Side-chain swaps in a minibinder against methylthioribulose-1-phosphate dehydratase

A phenylalanine at the end of a helix, just ahead of a proline-containing loop, marks this site on methylthioribulose-1-phosphate dehydratase from the Terrabacteria group. The binder is a 70-residue minibinder. All structures and binding outcomes here come from computed models of the complex, and none is measured.

Target sequence: MRLMYAEIREQMCEIARDMWERRLTNAAGGNFAVRVGEDRILVTPSLMSERKHCRLHPEDMLLIDSRENILEGAGKLSRETDMHILLLSGFRNIGATIHAHPFYCMPFVAFAQPIPNVTEATMGRGYVECIPWTKAYTRELAENVYKYFDERRELAERKPLGMILPKHGVVVSGPDLFGAYSMLERIEADAFCNLSKAFVVPPED

Starting binder: MNVDLDSMNAREIGQLFIALMPIMKIYSNSEDPAEQQLFDDSQALLAEAVPAYKEARRRLAEETGDPRDL

Backbone model:
């Protein structure tokens, strides 16, 4: 029996593998979701990074609606699915969302520091800022993520955005899967530049 | 790896820091013991590089007379 949305499922597999191989996430977490139709979302399965090291197959994706009914797939939903649903349902031009633990971003995550926009690749996309610390895997976290994007709605509806979940990871948005993934790559590059600043720019501490 | 940080100026230590970060990133998810050792060695060297950088900046400030190099 053919899987629904086979091409998008293959693209999700390619992105997941690329995320792992490029250390744009780690074993502690990571998940992403793509709007594929009216009230139809493909989402990565629970424990994608911890158990599978992001080595997914097309059948591993879960097809869901906005009420979290599983329409296709046998796996388990991540406890972070709520935040993907809120963003994908609440914004007309957000077609994909990614939660990840990118290696260069993680120092900023750990110390609840924004990632300054230091390249043209990010300068028109708002600052990558933190929400208040919120316990992982809660409805409150999902609502605080939604609030962050809603406060920036005009920009969020026009461009990919990124934000920091202190002590946990990052969330990025995009109009489609590759737009969201590009934003993840761009904030990782900015993070490296910021971490390197003291050693490239003489003496302003 | 064997690096003499005490003989390096601030710019050289900064270049080492920038080179080590991608190495640590590449090996951070590795299950191979040899790659884990490369990560651990790089991490240890990076940890030594921070105080060495501060000392190299202190020496530069003494040579230039500019207190902002401290």
């Amino acid at each position: 029996m053919r899987l629904m949305y086979a091409e998008i499922r293959e693209q999700m597999c390619e992105i997941a593998r690329d995320m792992w191989e490029r250390r744009l996430t780690n074993a502690a977490g990571g998940n992403f979701a793509v709007r594929v139709g009216e009230d139809r979302i493909l989402v990565t399965p629970s424990l994608m990074s911890e158990r599978k090291h992001c080595r997914l197959h097309p059948e591993d994706m879960l097809l869901i609606d906005s009420r979290e009914n599983i329409l296709e797939g046998a796996g388990k939903l991540s406890r972070e699915t709520d935040m993907h649903i809120l963003l994908l349902s609440g914004f007309r031009n957000i077609g994909a969302t990614i939660h990840a633990h990118p290696f260069y971003c993680m120092p900023f995550v750990a110390f609840a520091q924004p990632i300054p926009n230091v390249t043209e690749a990010t300068m028109g996309r708002g600052y990558v800022e933190c929400i208040p610390w919120t316990k992982a895997y809660t409805r409150e976290l999902a609502e605080n993520v939604y609030k962050y994007f809603d406060e920036r709605r005009e920009l969020a509806e026009r461009k990919p955005l990124g934000m920091i979940l202190p002590k946990h990871g990052v969330v990025v948005s995009g109009p489609d899967l590759f737009g969201a993934y590009s934003m993840l790559e761009r904030i990782e590059a900015d993070a490296f530049c910021n971490l390197s600043k003291a050693f490239v720019v003489p003496p302003e501490d | 790896m064997n690096v003499d940080l005490d003989s390096m100026n601030a710019r050289e230590i900064g270049q080492l820091f920038i080179a080590l970060m991608p190495i640590m990133k590449i090996y951070s998810n590795s299950e191979d013991p040899a790659e884990q050792q490369l990560f651990d060695d790089s991490q240890a060297l990076l940890a030594e590089a921070v105080p060495a950088y501060k000392e190299a900046r202190r020496r530069l400030a003494e040579e230039t007379g500019d207190p902002r190099d401290l």

Binder helix 1 runs from that phenylalanine, target Phe199, past target Phe192 and Phe103 to target Arg23, while helix 2 also meets Phe199. Each trial is built on and compared with the reference, the best design so far, which is initially the starting binder.

Trial 1. For the Y53F variant, predicted affinity rises relative to the reference. Binder Tyr53, in helix 2, hydrogen-bonds to the backbone of target Ala198 and rests against Phe199. Phenylalanine gives up that bond but touches target Ala198, Phe199 and Val201, suggesting that broader nonpolar contact outweighs the hydroxyl. Y53F is carried forward.

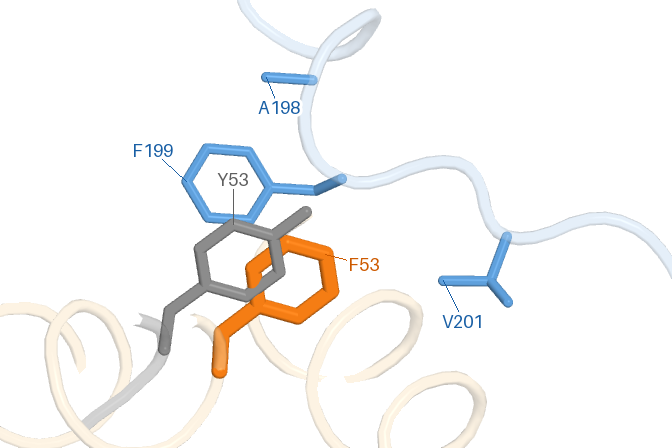
Y53F beside target Ala198, Phe199 and Val201, with the old side chain gray, the new one orange and target residues blue. Throughout, dashed lines are the polar contacts of just the one model drawn; only those that persist from model to model count as bonds in the text.

Trial 2. With I18L, P22I, I26E and F53A together, predicted binding goes down. The variant cannot be placed reliably on the target, so its contacts are unknown. Removing the binder's Phe53 ring from target Ala198, Phe199 and Val201 is a plausible cost, but the four effects cannot be separated. The reference stands.

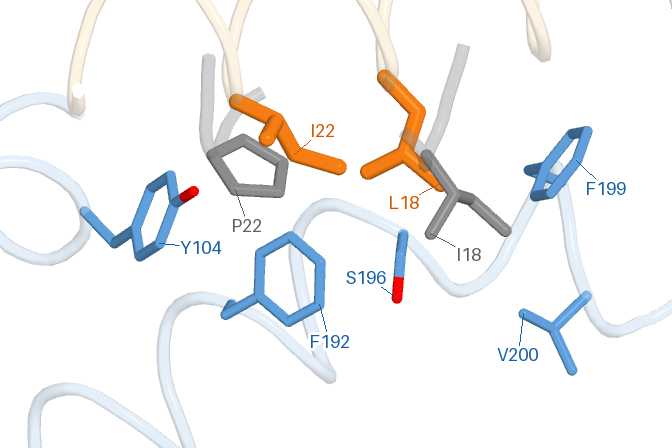
I18L and P22I with target Tyr104, Phe192, Ser196, Phe199 and Val200.

Trial 3. Once R11I is made, the binder is expected to grip the target more loosely than the reference does. Binder Arg11 lies along target Val201 and Pro203, whereas isoleucine reaches only Val201. A new backbone hydrogen bond between binder Met21 and target Tyr104 apparently does not compensate for the shorter reach. Arg11 stays.

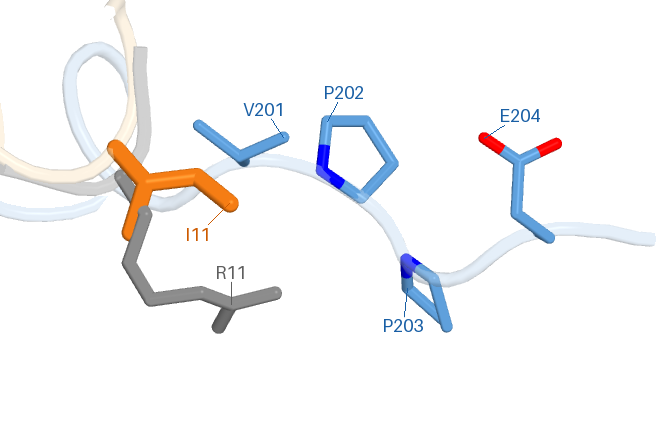
R11I beside target Val201, Pro202, Pro203 and Glu204.

Trial 4. As a result of R11Y, F17V, K25F and I26D, much predicted affinity is lost. No dependable binding geometry emerges. In the reference, binder Lys25 forms a salt bridge with target Glu188, which phenylalanine cannot do, although the other swaps may also contribute. None is kept.

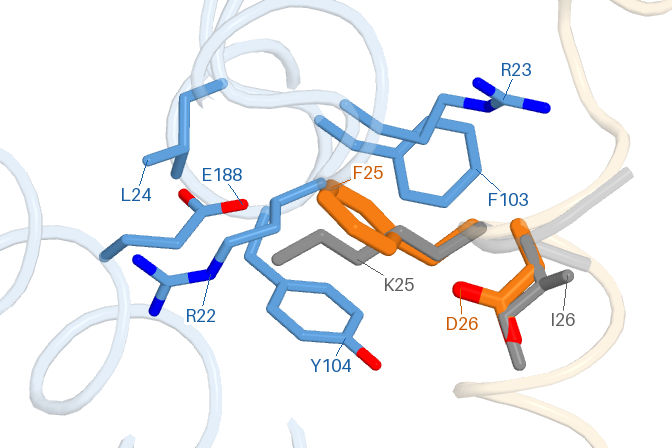
K25F and I26D, laid onto the reference pose, with target Arg23, Phe103, Tyr104 and Glu188.

Trial 5. For the variant combining A10K, F17R, M21Y and N29Y, modelled affinity falls sharply. Its position on the target is uncertain. Two swaps put positive charge where the reference faces nonpolar target Val201 and Phe199, and tyrosine may fit poorly where flexible binder Met21 nestles among target Phe192, Leu195 and Ser196. Neither explanation is tested alone, and the reference is unchanged.

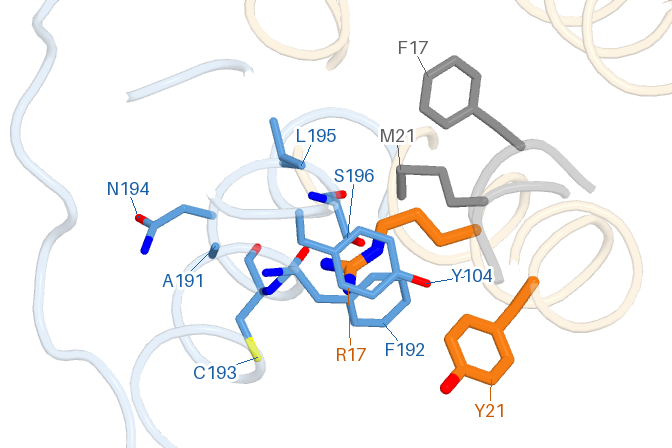
M21Y and F17R, laid onto the reference pose, with target Tyr104, Phe192, Leu195 and Ser196.

Trial 6. With G14A, K25R, N29Y and L60E, computed binding goes down steeply. In the reference, binder Lys25 sits among target Arg23, Phe103 and Tyr104, and binder Asn29 hydrogen-bonds to the backbone of target Thr25. Larger side chains might disturb either arrangement, but the model is too uncertain to show this. All four swaps are dropped.

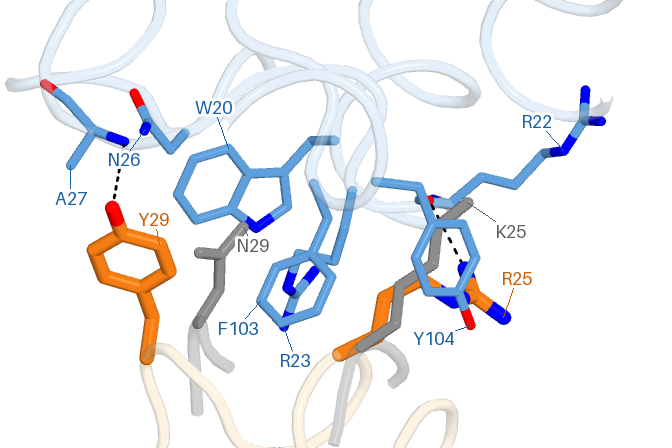
K25R and N29Y with target Trp20, Arg23, Asn26, Phe103 and Tyr104.

Trial 7. Once I18L is made alone, the binder is predicted to hold the target more loosely. Binder Ile18 contacts target Ser196, Phe199 and Val200, while leucine keeps the first two and loses Val200. Because the two side chains are isomers, the difference probably lies in where they branch. Ile18 is retained.

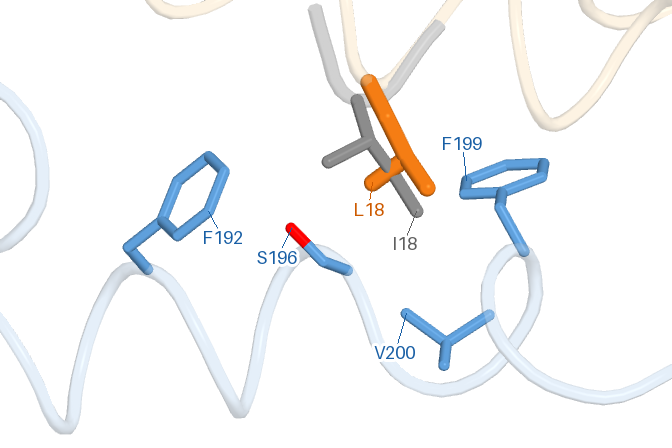
I18L with target Phe192, Ser196, Phe199 and Val200.

Trial 8. As a result of R11K, F17Y, E31M and F53D, a large share of the predicted affinity is lost. The model offers no trustworthy placement. Aspartate at binder position 53 would bring a charge to the nonpolar patch of target Ala198, Phe199 and Val201, a likely penalty that this combination does not isolate. The reference remains.

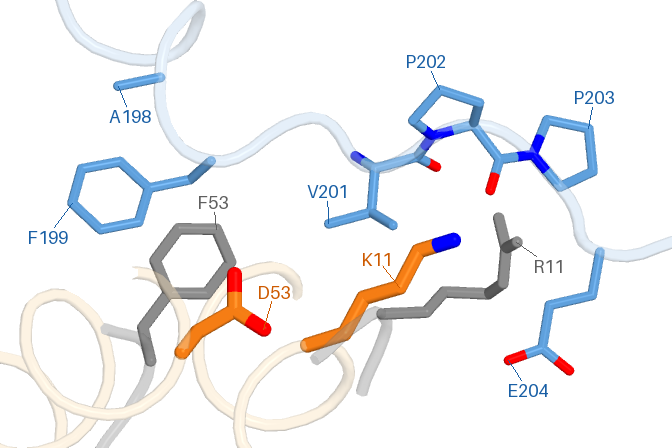
R11K and F53D, laid onto the reference pose, with target Ala198, Phe199, Val201 and Pro203.

Trial 9. For the F17A variant, predicted affinity rises. Alanine still touches target Phe199, as binder Phe17 does, and binder Val50 in helix 2 now reaches the same ring. The smaller side chain seems to let Phe199 settle between the two binder helices. F17A joins the reference.

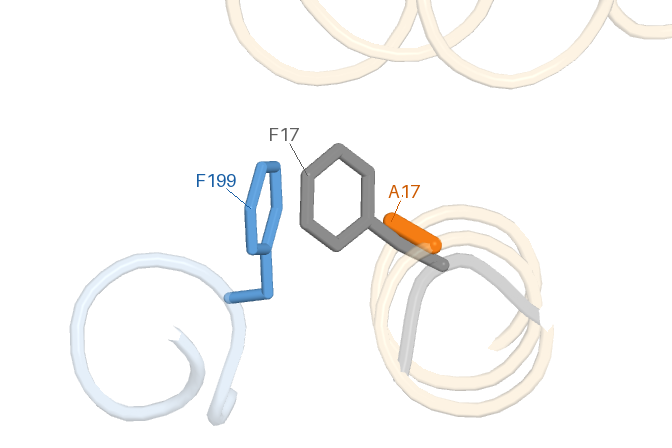
F17A beside target Phe199.

Trial 10. With I26R, modelled binding goes up. Binder residue 26 makes a backbone hydrogen bond with target Arg23 both before and after the swap, and the new arginine puts a positive charge near that of Arg23. Like charges ordinarily repel, so the contacts do not explain the gain. I26R is carried forward.

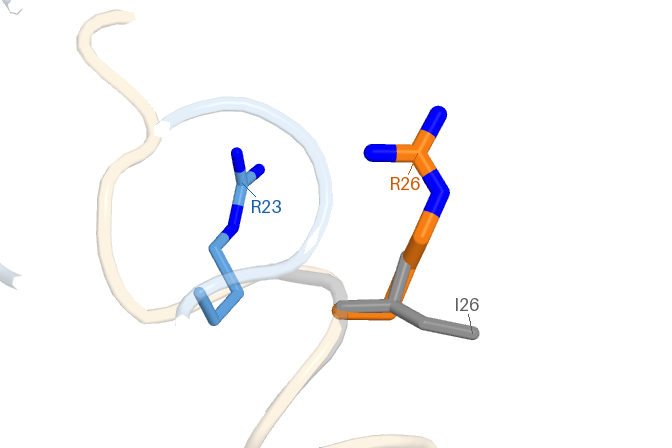
I26R beside target Arg23.

Trial 11. Once G14A is made, the expected grip is looser than that of the reference. Binder Gly14 only grazes target Phe199, whereas alanine presses against it. Binder Arg57 gains contact with target Pro203, but binder Val50, Arg11 and Glu31 lose their packing against target Phe199, Val201 and His53, respectively. The added methyl group may act as a wedge that shifts the interface. Gly14 stays.

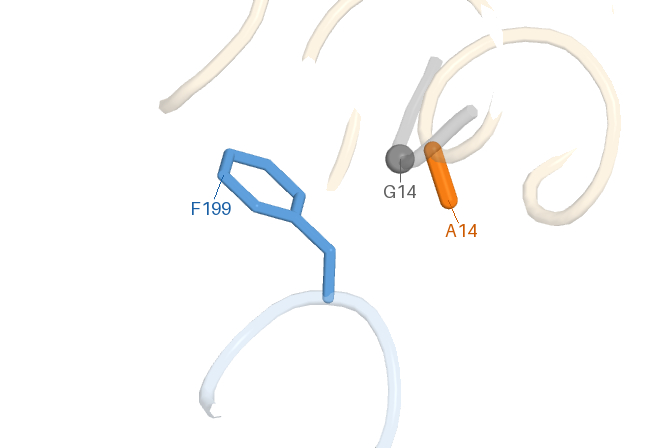
G14A beside target Phe199.

Trial 12. As a result of R26A, F39I, F53Y and R57E, computed affinity drops heavily. Binder Ala26 keeps the backbone bond with target Arg23, but binder residue 39 leaves target Phe103, residue 53 retains only target Phe199, and residue 57 no longer brushes target Ala198 and Val201. Binder Arg11 and Glu31 also lose contacts, while binder Leu46 and Ala49 meet target Phe199. The interface appears to narrow around that ring, though no single swap can be blamed. The set is discarded.

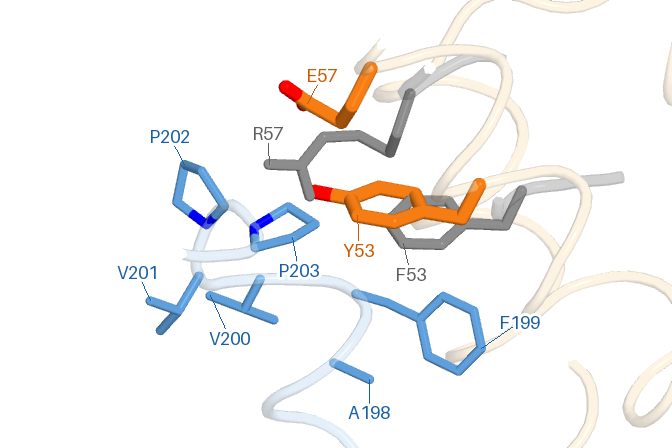
F53Y and R57E with target Ala198 through Pro203.

Trial 13. For the K25I variant, predicted affinity falls far below that of the reference. Binder Lys25 lies against target Arg23, Phe103 and Tyr104, makes a backbone hydrogen bond with Arg23, and pairs with target Glu188. With isoleucine, no reliable complex is obtained. This single swap suggests that lysine's reach, its charge or both anchor the interface. Lys25 is kept.

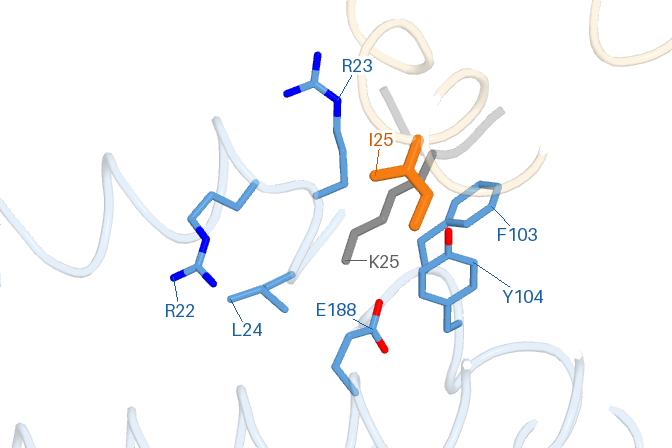
K25I with target Arg23, Phe103, Tyr104 and Glu188.

Trial 14. With P22F, predicted binding goes down. Both side chains touch target Phe192. In the variant, binder Ile18 also reaches that ring, and binder Met21 adds a backbone hydrogen bond with target Tyr104, so the contacts leave the decline unexplained. Pro22 remains.

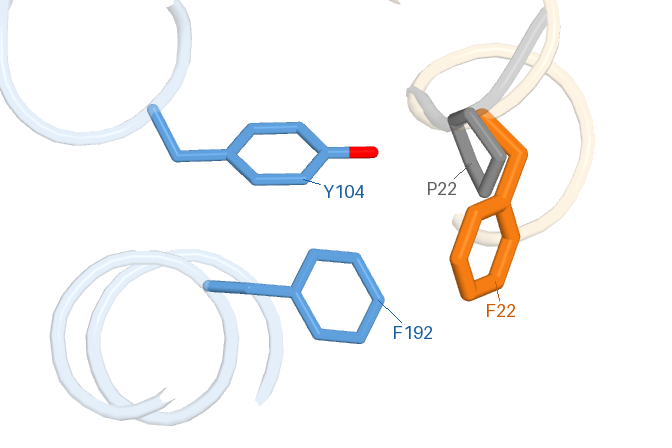
P22F with target Tyr104 and Phe192.

Trial 15. Once N29Q, Q43E, F53H and D69F are made, the binder is predicted to grip more tightly. Binder Gln29 adds contact with target Asn26 and keeps the hydrogen bond to the Thr25 backbone, though not the one to Trp20. Binder Phe69 lies against target Val201, Pro202 and Glu204, where aspartate has no lasting contact, and binder residue 43 has none in either form. Binder His53 touches only target Phe199, but binder Arg57 now hydrogen-bonds to the backbone of target Ala198 and Val200. Binder Glu31 lets go of target His53. Wider coverage of the target's terminal loop may account for the gain, and all four swaps are carried forward together.

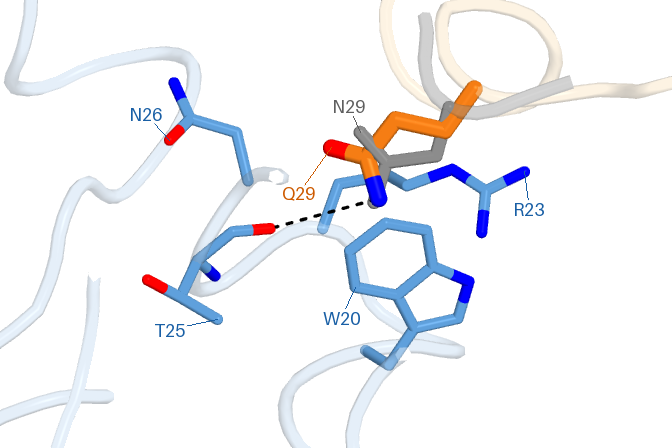
N29Q with target Trp20, Arg23, Thr25 and Asn26.

Trial 16. As a result of Q29N, predicted affinity is essentially neither gained nor lost. Asparagine gives up target Asn26 but still meets target Trp20 and Arg23 and bonds to the Thr25 backbone. The preceding gain therefore probably arises among the other three swaps. The reference keeps Gln29.

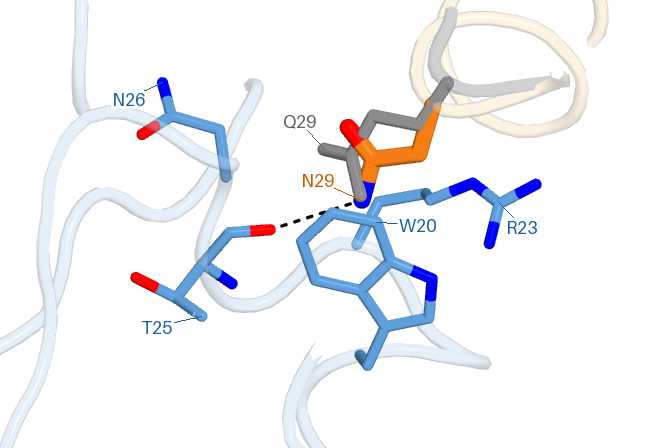
Q29N with target Trp20, Arg23, Thr25 and Asn26.

The best design overall is that of trial 15, which differs from the start by F17A, I26R, N29Q, Q43E, Y53H and D69F. Its predicted binding is far better than the starting binder's, and its interface is modelled with confidence.

Final binder: MNVDLDSMNAREIGQLAIALMPIMKRYSQSEDPAEQQLFDDSEALLAEAVPAHKEARRRLAEETGDPRFL

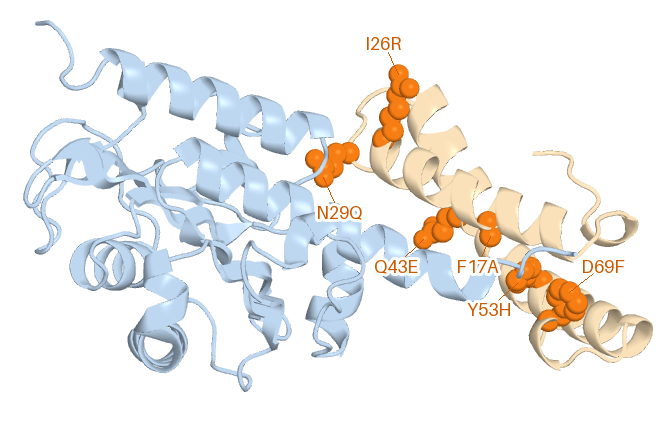
The whole final complex, with the target pale blue, the binder pale orange and side chains that differ from the start as orange spheres.

The predictions favor a binder that surrounds target Phe199 while leaving it room: small Gly14 and Ala17, beta-branched Ile18, nonpolar Val50 and a ring at position 53. There, phenylalanine outranks tyrosine, and histidine serves in the company of binder Arg57 and Phe69, which join the long Arg11 along the target's terminal loop. In the middle of the site, binder Met21 and Pro22 cover target Phe192, and binder Met24, Ser28 and Phe39 meet target Phe103. Beyond them, the models favor binder Lys25 paired with target Glu188, arginine over isoleucine at position 26, and either amide side chain at position 29.

The predictions argue most clearly against a short nonpolar replacement for binder Lys25, and also against added bulk at positions 14, 17 and 22, leucine at 18 and isoleucine at 11. Charged side chains at binder positions 17 and 53, facing target Phe199, also look unfavorable, although that evidence comes only from combined swaps.